# A nanobody against an anti-sigma factor antagonist

A serine sits where a loop turns into a helix on our target, an anti-sigma factor antagonist from Phycisphaerae. The starting nanobody meets it with backbone hydrogen bonds from CDR1 and CDR3.

Target: MQNPAKGLRISSAVREGGPVVRVSGEVDLRTSPQMRDALLRVAGKTPKRLIVDLSDVSYMDSSGVGTLVEIKRLVERSGGRLVLVGLQPRVRSVFEVTQLDRFFDIAKDINDATHL

Starting nanobody: QVQLVESGGGLVQTGDSLRLSCAASGRTLSGYLIGWFRQAPGKERELVAAIMWIIGKAYYADFAKGRFTISRDNAKNMLYLRMSSLKPEDTAVYYCAAGGGLLFLRDPSEVNYWGQGTQVTVSS

In silico complex, binder last:
């Protein structure tokens, strides 16, 4: 069994378009709490835009998608917008199969996300 | 670990309704899709309906839309499938299923946990 810290790496930085949280690795039941905690910390500062960079995420299950739904709802309650960027094909398929691809604001990259 | 125990199957007539129940036991269901597959004699298991536990979003196979309703009871860790307007072609073993992988909506091999199954037989 993978150690959650070994399976997911998270970094954040504030850029011109707002905070960017980059997630790397696989998001599943073991690791999604780490992503949730990181996103809650940034969302708690009530940003007008929170960008989640998923370009290095190779796998995501229902726990990961559910976490992103939770964070989107929280950010929107504060008047902000959650934008996902860089979905790899397998992860994009997850959003399409769950019919959540239209629920989220999804951009190709951080530059596109800053204009939403 | 998740354990799944189905109940509520039986013999019914065309046009009847039937409610299947699935008792789920385990520490956390919030990270799972939980749902129902069915397998008729000589056929592969196919998705009937599933629910993403944490957000309550339901997914239905085309044949189930309008006739079947999936629901959950968080407090009791129970999953339900209410089937109405049953037809002989709905005759199958119905399995409760759980998995973290969201591609299980298309592929039964993505299911992590299966129940033992409950037989539903719909007579003409």
């Amino acid at each position: 069994m993978q150690n959650p810290a070994k399976g997911l790496r998270i970094s954040s930085a504030v850029r011109e378009g707002g905070p960017v949280v980059r997630v790397s690795g696989e998001v599943d039941l073991r690791t999604s709490p780490q992503m949730r905690d990181a996103l809650l910390r940034v969302a708690g500062k009530t940003p007008k835009r929170l960008i989640v960079d998923l370009s290095d995420v190779s796998y995501m299950d229902s726990s990961g998608v559910g976490t992103l739904v939770e964070i989107k709802r929280l950010v929107e309650r504060s008047g902000g917008r959650l934008v996902l960027v860089g979905l790899q094909p397998r992860v994009r398929s997850v959003f399409e199969v769950t019919q959540l691809d239209r629920f989220f604001d999804i951009a190709k990259d951080i530059n596109d996300a800053t204009h939403l | 670990q998740v354990q799944l125990v189905e109940s509520g199957g039986g013999l019914v007539q065309t046009g009847d309704s039937l409610r299947l129940s699935c008792a789920a036991s385990g520490r956390t269901l919030s990270g799972y899709l939980i749902g129902w597959f069915r397998q008729a004699p000589g056929k592969e298991r196919e998705l009937v309906a599933a629910i993403m536990w944490i957000i309550g979003k339901a997914y239905y196979a085309d044949f189930a839309k309008g006739r079947f309703t999936i629901s959950r009871d968080n407090a009791k860790n129970m999953l339900y499938l209410r089937m109405s307007s049953l037809k002989p072609e709905d005759t199958a073993v119905y399995y409760c299923a759980a998995g973290g992988g969201l591609l299980f909506l298309r592929d039964p091999s993505e299911v992590n946990y299966w129940g033992q199954g409950t037989q539903v037989t719909v007579s003409s």

That serine is target Ser62. Numbering runs sequentially along each chain, not by an antibody scheme, and every substitution is in the binder. All structures and effects on binding here are computed, not measured.

## G31F/I55F/Y59N

Q: The backbone of binder Gly31 bonds to target Ser62, Ile55 rests on target Val69, and binder Tyr59 packs against target Thr98 and bonds to its backbone. Should G31F/I55F/Y59N bind worse than the starting design?

A: Yes, far worse by prediction, with no reliable placement. The new rings may crowd the interface, and asparagine may not reach Thr98. The start remains the running best.

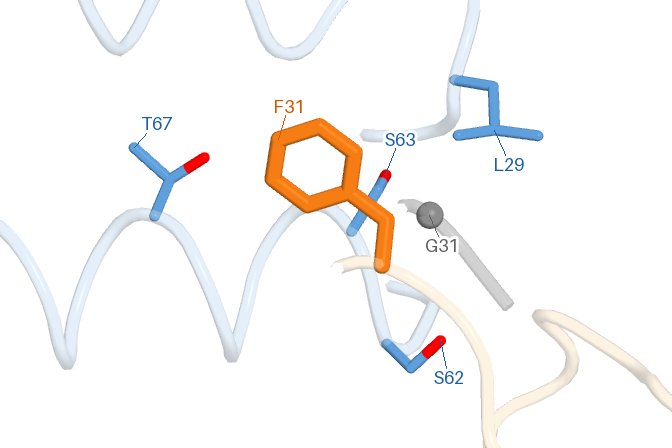
G31F near target Leu29, Ser62 and Ser63, with the old side chain gray, the new one orange and target residues blue. In every panel, a dashed line is a polar contact in that particular model; the text counts only contacts that most of the models share.

## S30N/G31A/M52L/G100T

Q: Binder Ser30 has no steady partner, Gly31 and Gly100 bond through their backbones to target Ser62, and Met52 touches target Val65 and Thr98. Does S30N/G31A/M52L/G100T favour binding or disfavour it?

A: The prediction favours it, making this the running best. Ala31 and Thr100 keep the Ser62 bonds. Ala31 adds packing and a backbone bond with target Ser63, while Thr100 touches target Leu29 and hydrogen-bonds to target Asp61. Leu52 meets target Leu100, and Asn30 grazes target Gly66. Elsewhere, binder Ile54 gains target Val69 and Arg73, and binder Lys57 trades target Leu100 for Gln99. Small side chains plausibly fill the space around Ser62, though the credit is shared.

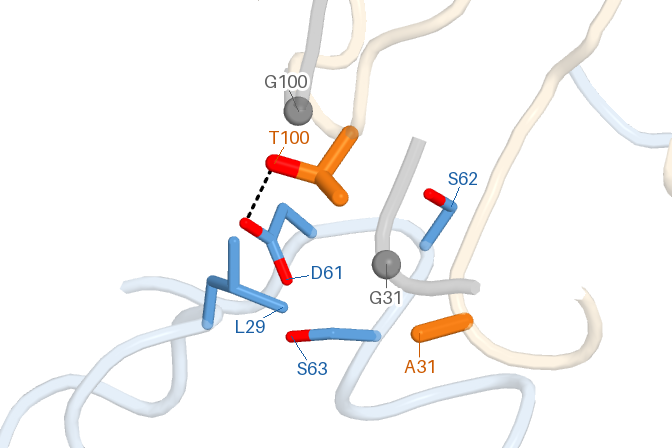
G100T and G31A beside target Leu29, Asp61, Ser62 and Ser63.

## Y59E/G101D/L102Q

Q: Binder Tyr59 holds target Thr98, Gly101 brushes target Tyr59 and Asp61, and Leu102 packs against target Val94 and Val97. Does Y59E/G101D/L102Q make a weaker binder?

A: Yes, much weaker in the model, which finds no convincing pose. Polar replacements for Tyr59 and Leu102 probably suit this largely nonpolar patch badly. We keep the running best.

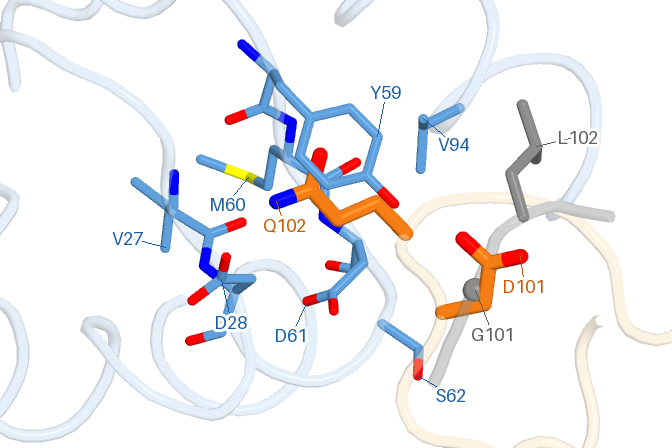
L102Q and G101D laid onto the earlier pose, near target Tyr59, Asp61 and Val94.

## Y32S/I54H/L102F

Q: Binder Tyr32 touches target Leu29, and Leu102 the target's Val94 and Val97. Ile54 lies along target Gly66, Val69 and Glu70, its backbone bonded to Arg73. Should Y32S/I54H/L102F bind worse than the running best?

A: Yes, it is expected to be far worse and is set aside. No dependable pose emerges. Serine may give up packing, while the two rings may fit poorly where aliphatic side chains sat.

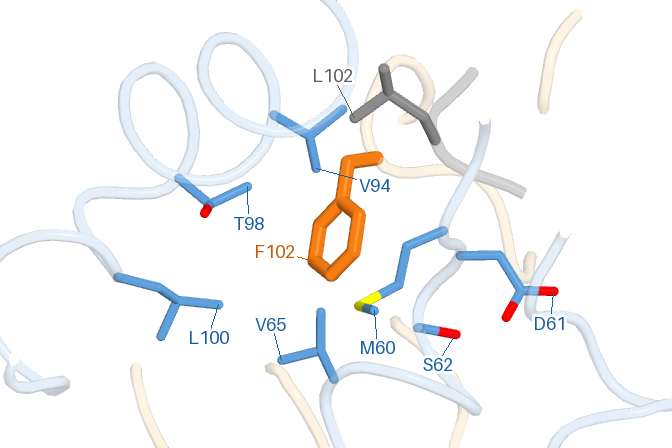
L102F among target Met60, Val65, Val94, Thr98 and Leu100.

## G101D/L105I/N112D

Q: Binder Gly101 only skims target Tyr59 and Asp61, Leu105 grazes target Val97, and Asn112 has no lasting contact. Does G101D/L105I/N112D help binding or hinder it?

A: It helps, by prediction, and becomes the running best. Asp101 hydrogen-bonds to target Tyr59, Ile105 packs against target Val97 and Thr98, and binder Leu102 regains Thr98. Asp112 stays uninvolved. The added bond and packing may both contribute, and the result suggests that G101D alone did not sink Y59E/G101D/L102Q.

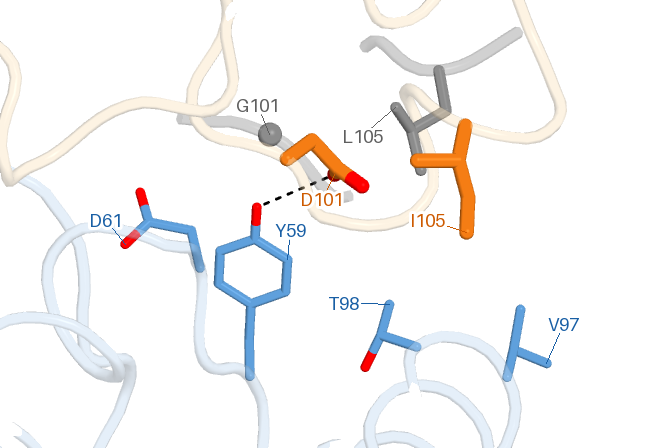
G101D and L105I with target Tyr59, Asp61, Val97 and Thr98.

## A58T/R106L

Q: Binder Ala58 makes no steady contact, and Arg106 leans on target Val97. Does A58T/R106L weaken the binder?

A: Not weaker, just about equivalent in the model, so the running best stands. Thr58 finds no partner, and Leu106 still touches Val97. That contact seems to need hydrocarbon more than charge.

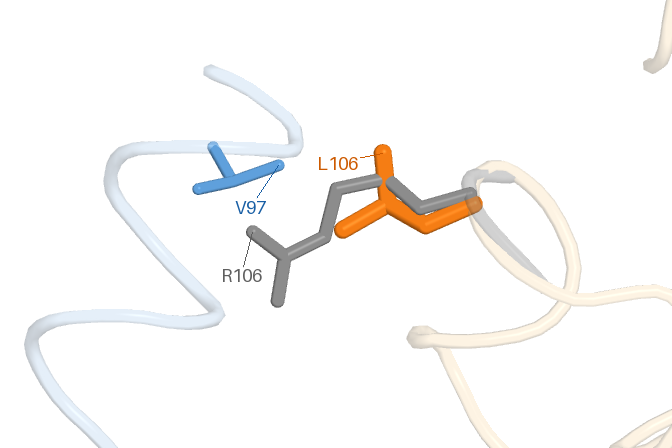
R106L beside target Val97.

## I34V/P108A

Q: Neither binder Ile34 nor Pro108 touches the target consistently. Should I34V/P108A bind worse than the running best?

A: No, it is predicted to bind better, and both substitutions carry forward. Neither new residue makes a steady contact, so contacts do not explain the gain.

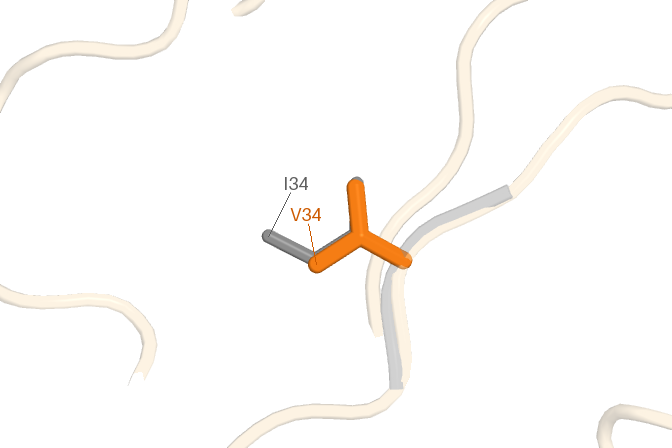
I34V, with no target residue close enough to draw.

## A31L/L52R/I54L

Q: Binder Ala31 bonds to target Ser62 and Ser63, Leu52 lightly touches target Ser62, Val65 and Leu100, and Ile54 engages target Gly66, Val69 and Arg73. Does A31L/L52R/I54L favour binding or disfavour it?

A: The prediction strongly disfavours it and settles on no pose. Leu31 may be too large, and Arg52 would bring charge to a nonpolar spot. The running best is unchanged.

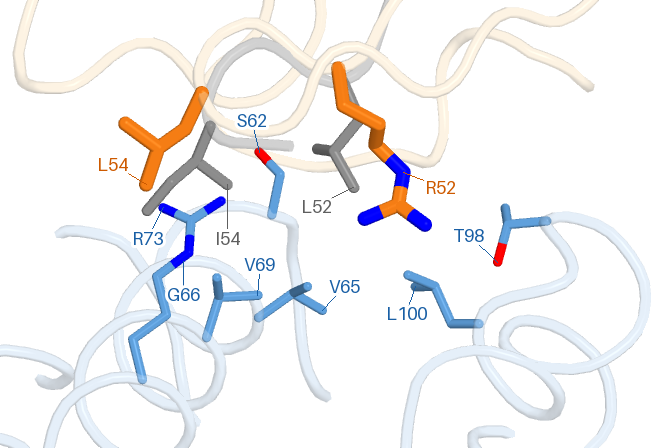
I54L and L52R laid onto the earlier pose, near target Val65, Val69, Arg73 and Leu100.

## L33I/L102I

Q: Binder Leu33 grazes target Ser62, while Leu102 nestles among target Asp61, Ser62, Val94, Thr98 and Leu100. Is L33I/L102I a weaker binder?

A: Yes, far weaker as computed, and we leave it behind. Ile33 packs against Ser62. Ile102 gains target Val97 but loses Asp61 and Leu100, and binder Ile55, Leu103 and Ile105 each lose packing. Branching nearer the backbone may shift the loops, so shape could matter as much as hydrophobicity.

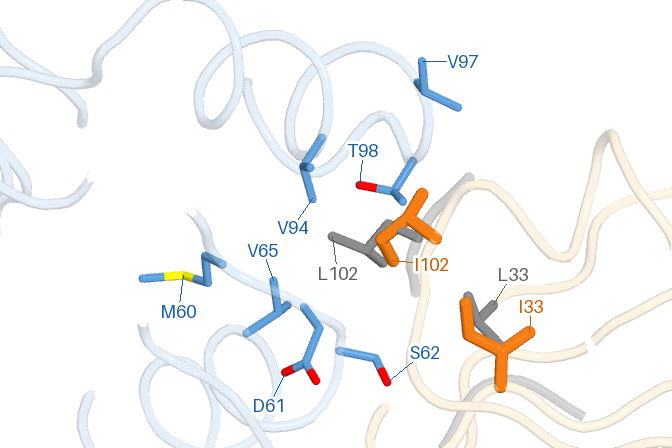
L102I and L33I near target Asp61, Ser62, Val94, Val97 and Thr98.

## T100G/I105L

Q: Binder Thr100 bonds to target Asp61 and Ser62, and Ile105 touches target Thr98. Should restoring the original residues, T100G/I105L, bind worse than the running best?

A: Yes, far worse by prediction, with no trustworthy pose, so both reversions are dropped. Glycine lacks the hydroxyl to offer Asp61 and may loosen the loop. The start held a pose with both residues, however, so context probably matters.

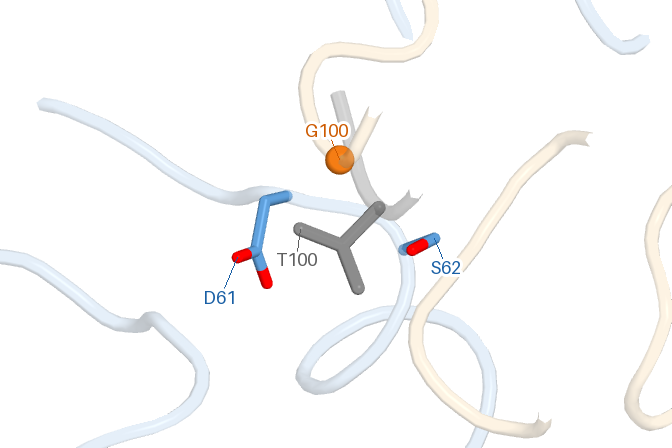
T100G beside target Asp61 and Ser62.

## A31I/D101S/L102I

Q: Binder Ala31 holds target Ser62 and Ser63, Asp101 bonds to target Tyr59, and Leu102 reaches from target Asp61 across to Leu100. Does A31I/D101S/L102I help binding or hinder it?

A: It hinders greatly in the model and is not kept. Ile31 touches target Leu29 but loses the backbone bond to Ser63, and Ser101 no longer bonds to Tyr59. Ile102 contacts only target Val94, Val97 and Thr98, retreating from Asp61, Ser62 and Leu100. Any of these losses could contribute.

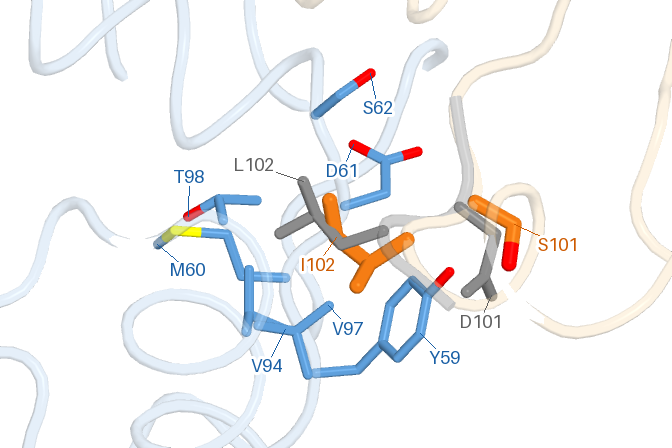
L102I and D101S near target Tyr59, Asp61, Val94 and Thr98.

## N30K/Y32L/L52G/T100R

Q: Binder Asn30 brushes target Gly66, Tyr32 skims target Leu29 and Ser62, Leu52 grazes target Ser62, Val65 and Leu100, and Thr100 bonds to target Asp61 and Ser62. Does N30K/Y32L/L52G/T100R weaken the binder?

A: Yes, the predicted loss is large, and the placement is uncertain. Arginine could in principle pair with Asp61, but may be too long for threonine's niche. The running best stays.

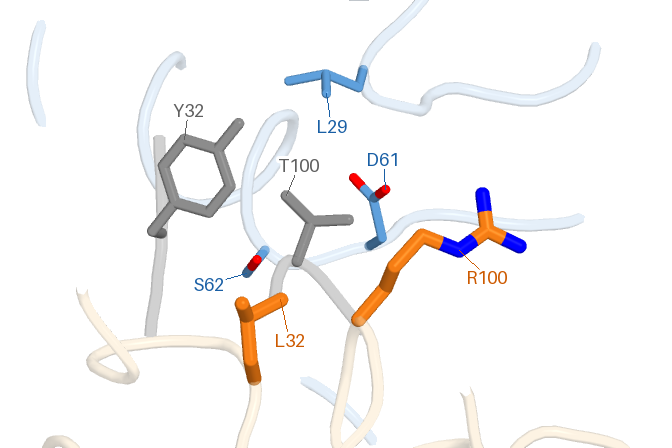
T100R and Y32L near target Leu29, Asp61 and Ser62.

## I54F/D101F/R106K

Q: Binder Ile54 engages target Gly66, Val69 and Arg73, Asp101 bonds to target Tyr59, and Arg106 touches target Val97. Should I54F/D101F/R106K bind worse than the running best?

A: Yes, it is expected to be much worse, has no clear pose and is discarded. Phe101 cannot make aspartate's hydrogen bond, and Phe54 may sit badly against the helix.

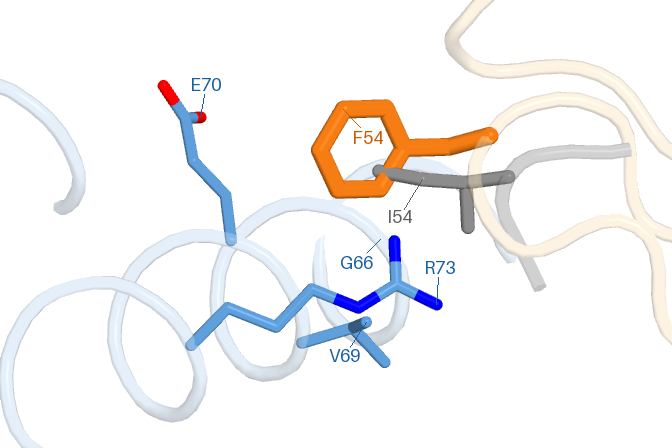
I54F beside target Gly66, Val69, Glu70 and Arg73.

## L33Y/I54T/L103Y

Q: Binder Leu33 skims target Ser62, Ile54 lies on target Gly66 and Val69 while bonding to Arg73, and Leu103 touches target Val94. Does L33Y/I54T/L103Y favour binding or disfavour it?

A: The model strongly disfavours it, so the running best holds. The nanobody lands differently: Tyr33 bonds to target Asp105, Thr54 meets target Arg102 and Phe103, and Tyr103 meets target Ile106, Ala107 and Lys108. These contacts probably reflect a poor fit in the original pose.

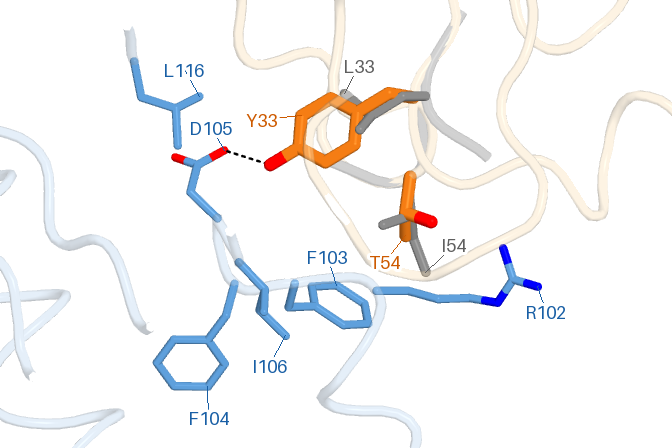
I54T and L33Y, with the old binder laid onto the new pose, near target Arg102, Phe103 and Asp105.

## Y59F/G99S/T100I/D101G

Q: Binder Tyr59 bonds to target Thr98, Gly99 brushes target Ser62, Thr100 bonds to target Asp61 and Ser62, and Asp101 to target Tyr59. Is Y59F/G99S/T100I/D101G a weaker binder?

A: Yes, far weaker by prediction, without a settled pose, and it goes no further. Stripping the hydrogen-bonding groups from binder positions 59, 100 and 101 together is a likely cause.

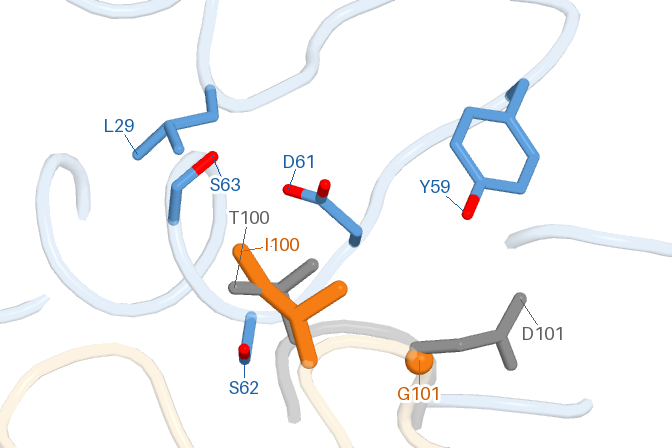
T100I and D101G near target Tyr59, Asp61 and Ser62.

## I55L/E110K

Q: Binder Ile55 packs against target Val69 and Phe103, and Glu110 has no steady partner. Should I55L/E110K bind worse than the running best?

A: No, it is predicted to bind better and takes over as the running best. Leu55 keeps the same partners, Lys110 has none, and binder Ile105 loses target Thr98. The contacts leave this gain unexplained.

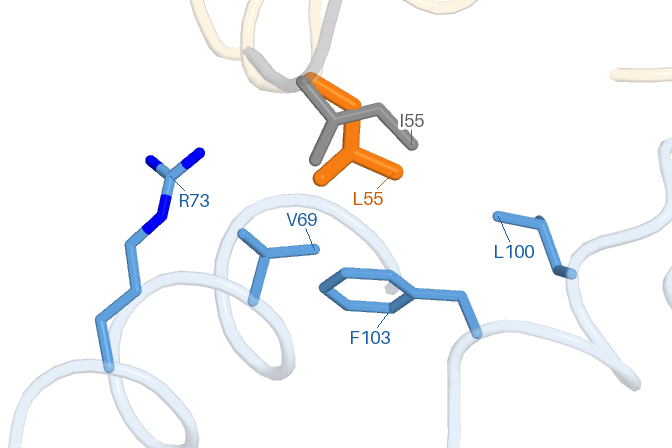
I55L among target Val69, Arg73, Leu100 and Phe103.

## What this target wants from a binder

The best design overall carries S30N/G31A/I34V/M52L/I55L/G100T/G101D/L105I/P108A/E110K/N112D. It is predicted to bind far better than the start, with a confidently modelled interface.

Final nanobody: QVQLVESGGGLVQTGDSLRLSCAASGRTLNAYLVGWFRQAPGKERELVAAILWILGKAYYADFAKGRFTISRDNAKNMLYLRMSSLKPEDTAVYYCAAGTDLLFIRDASKVDYWGQGTQVTVSS

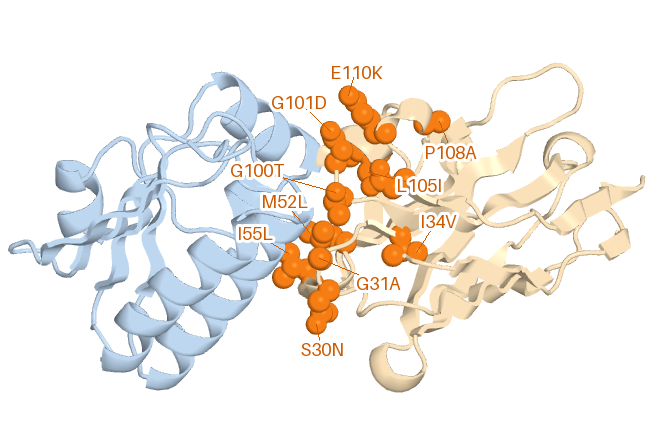
The final complex, with the target pale blue, the binder pale orange and side chains that differ from the start as orange spheres.

Around target Ser62, the predictions favour compact residues that allow backbone hydrogen bonds: binder Ala31 against Ser62 and Ser63, and binder Thr100, which also bonds to target Asp61. They favour further polar links from binder Asp101 to target Tyr59, binder Tyr59 to the backbone of target Thr98, and binder Lys57 to target Gln99.

On the helices, they favour aliphatic side chains of the appropriate shape. Binder Ile54 and Leu55 cover target Val69, and binder Leu102 and Leu103 meet target Val94, with Leu102 also reaching Asp61, Ser62 and Thr98. Binder position 106 appears to accept arginine or leucine against target Val97.

The predictions argue against bulk at binder positions 31 and 100, charge at 52, and replacing Ile54, Tyr59 or Leu102, even with close relatives. Every substitution came in company, so these preferences remain inferences.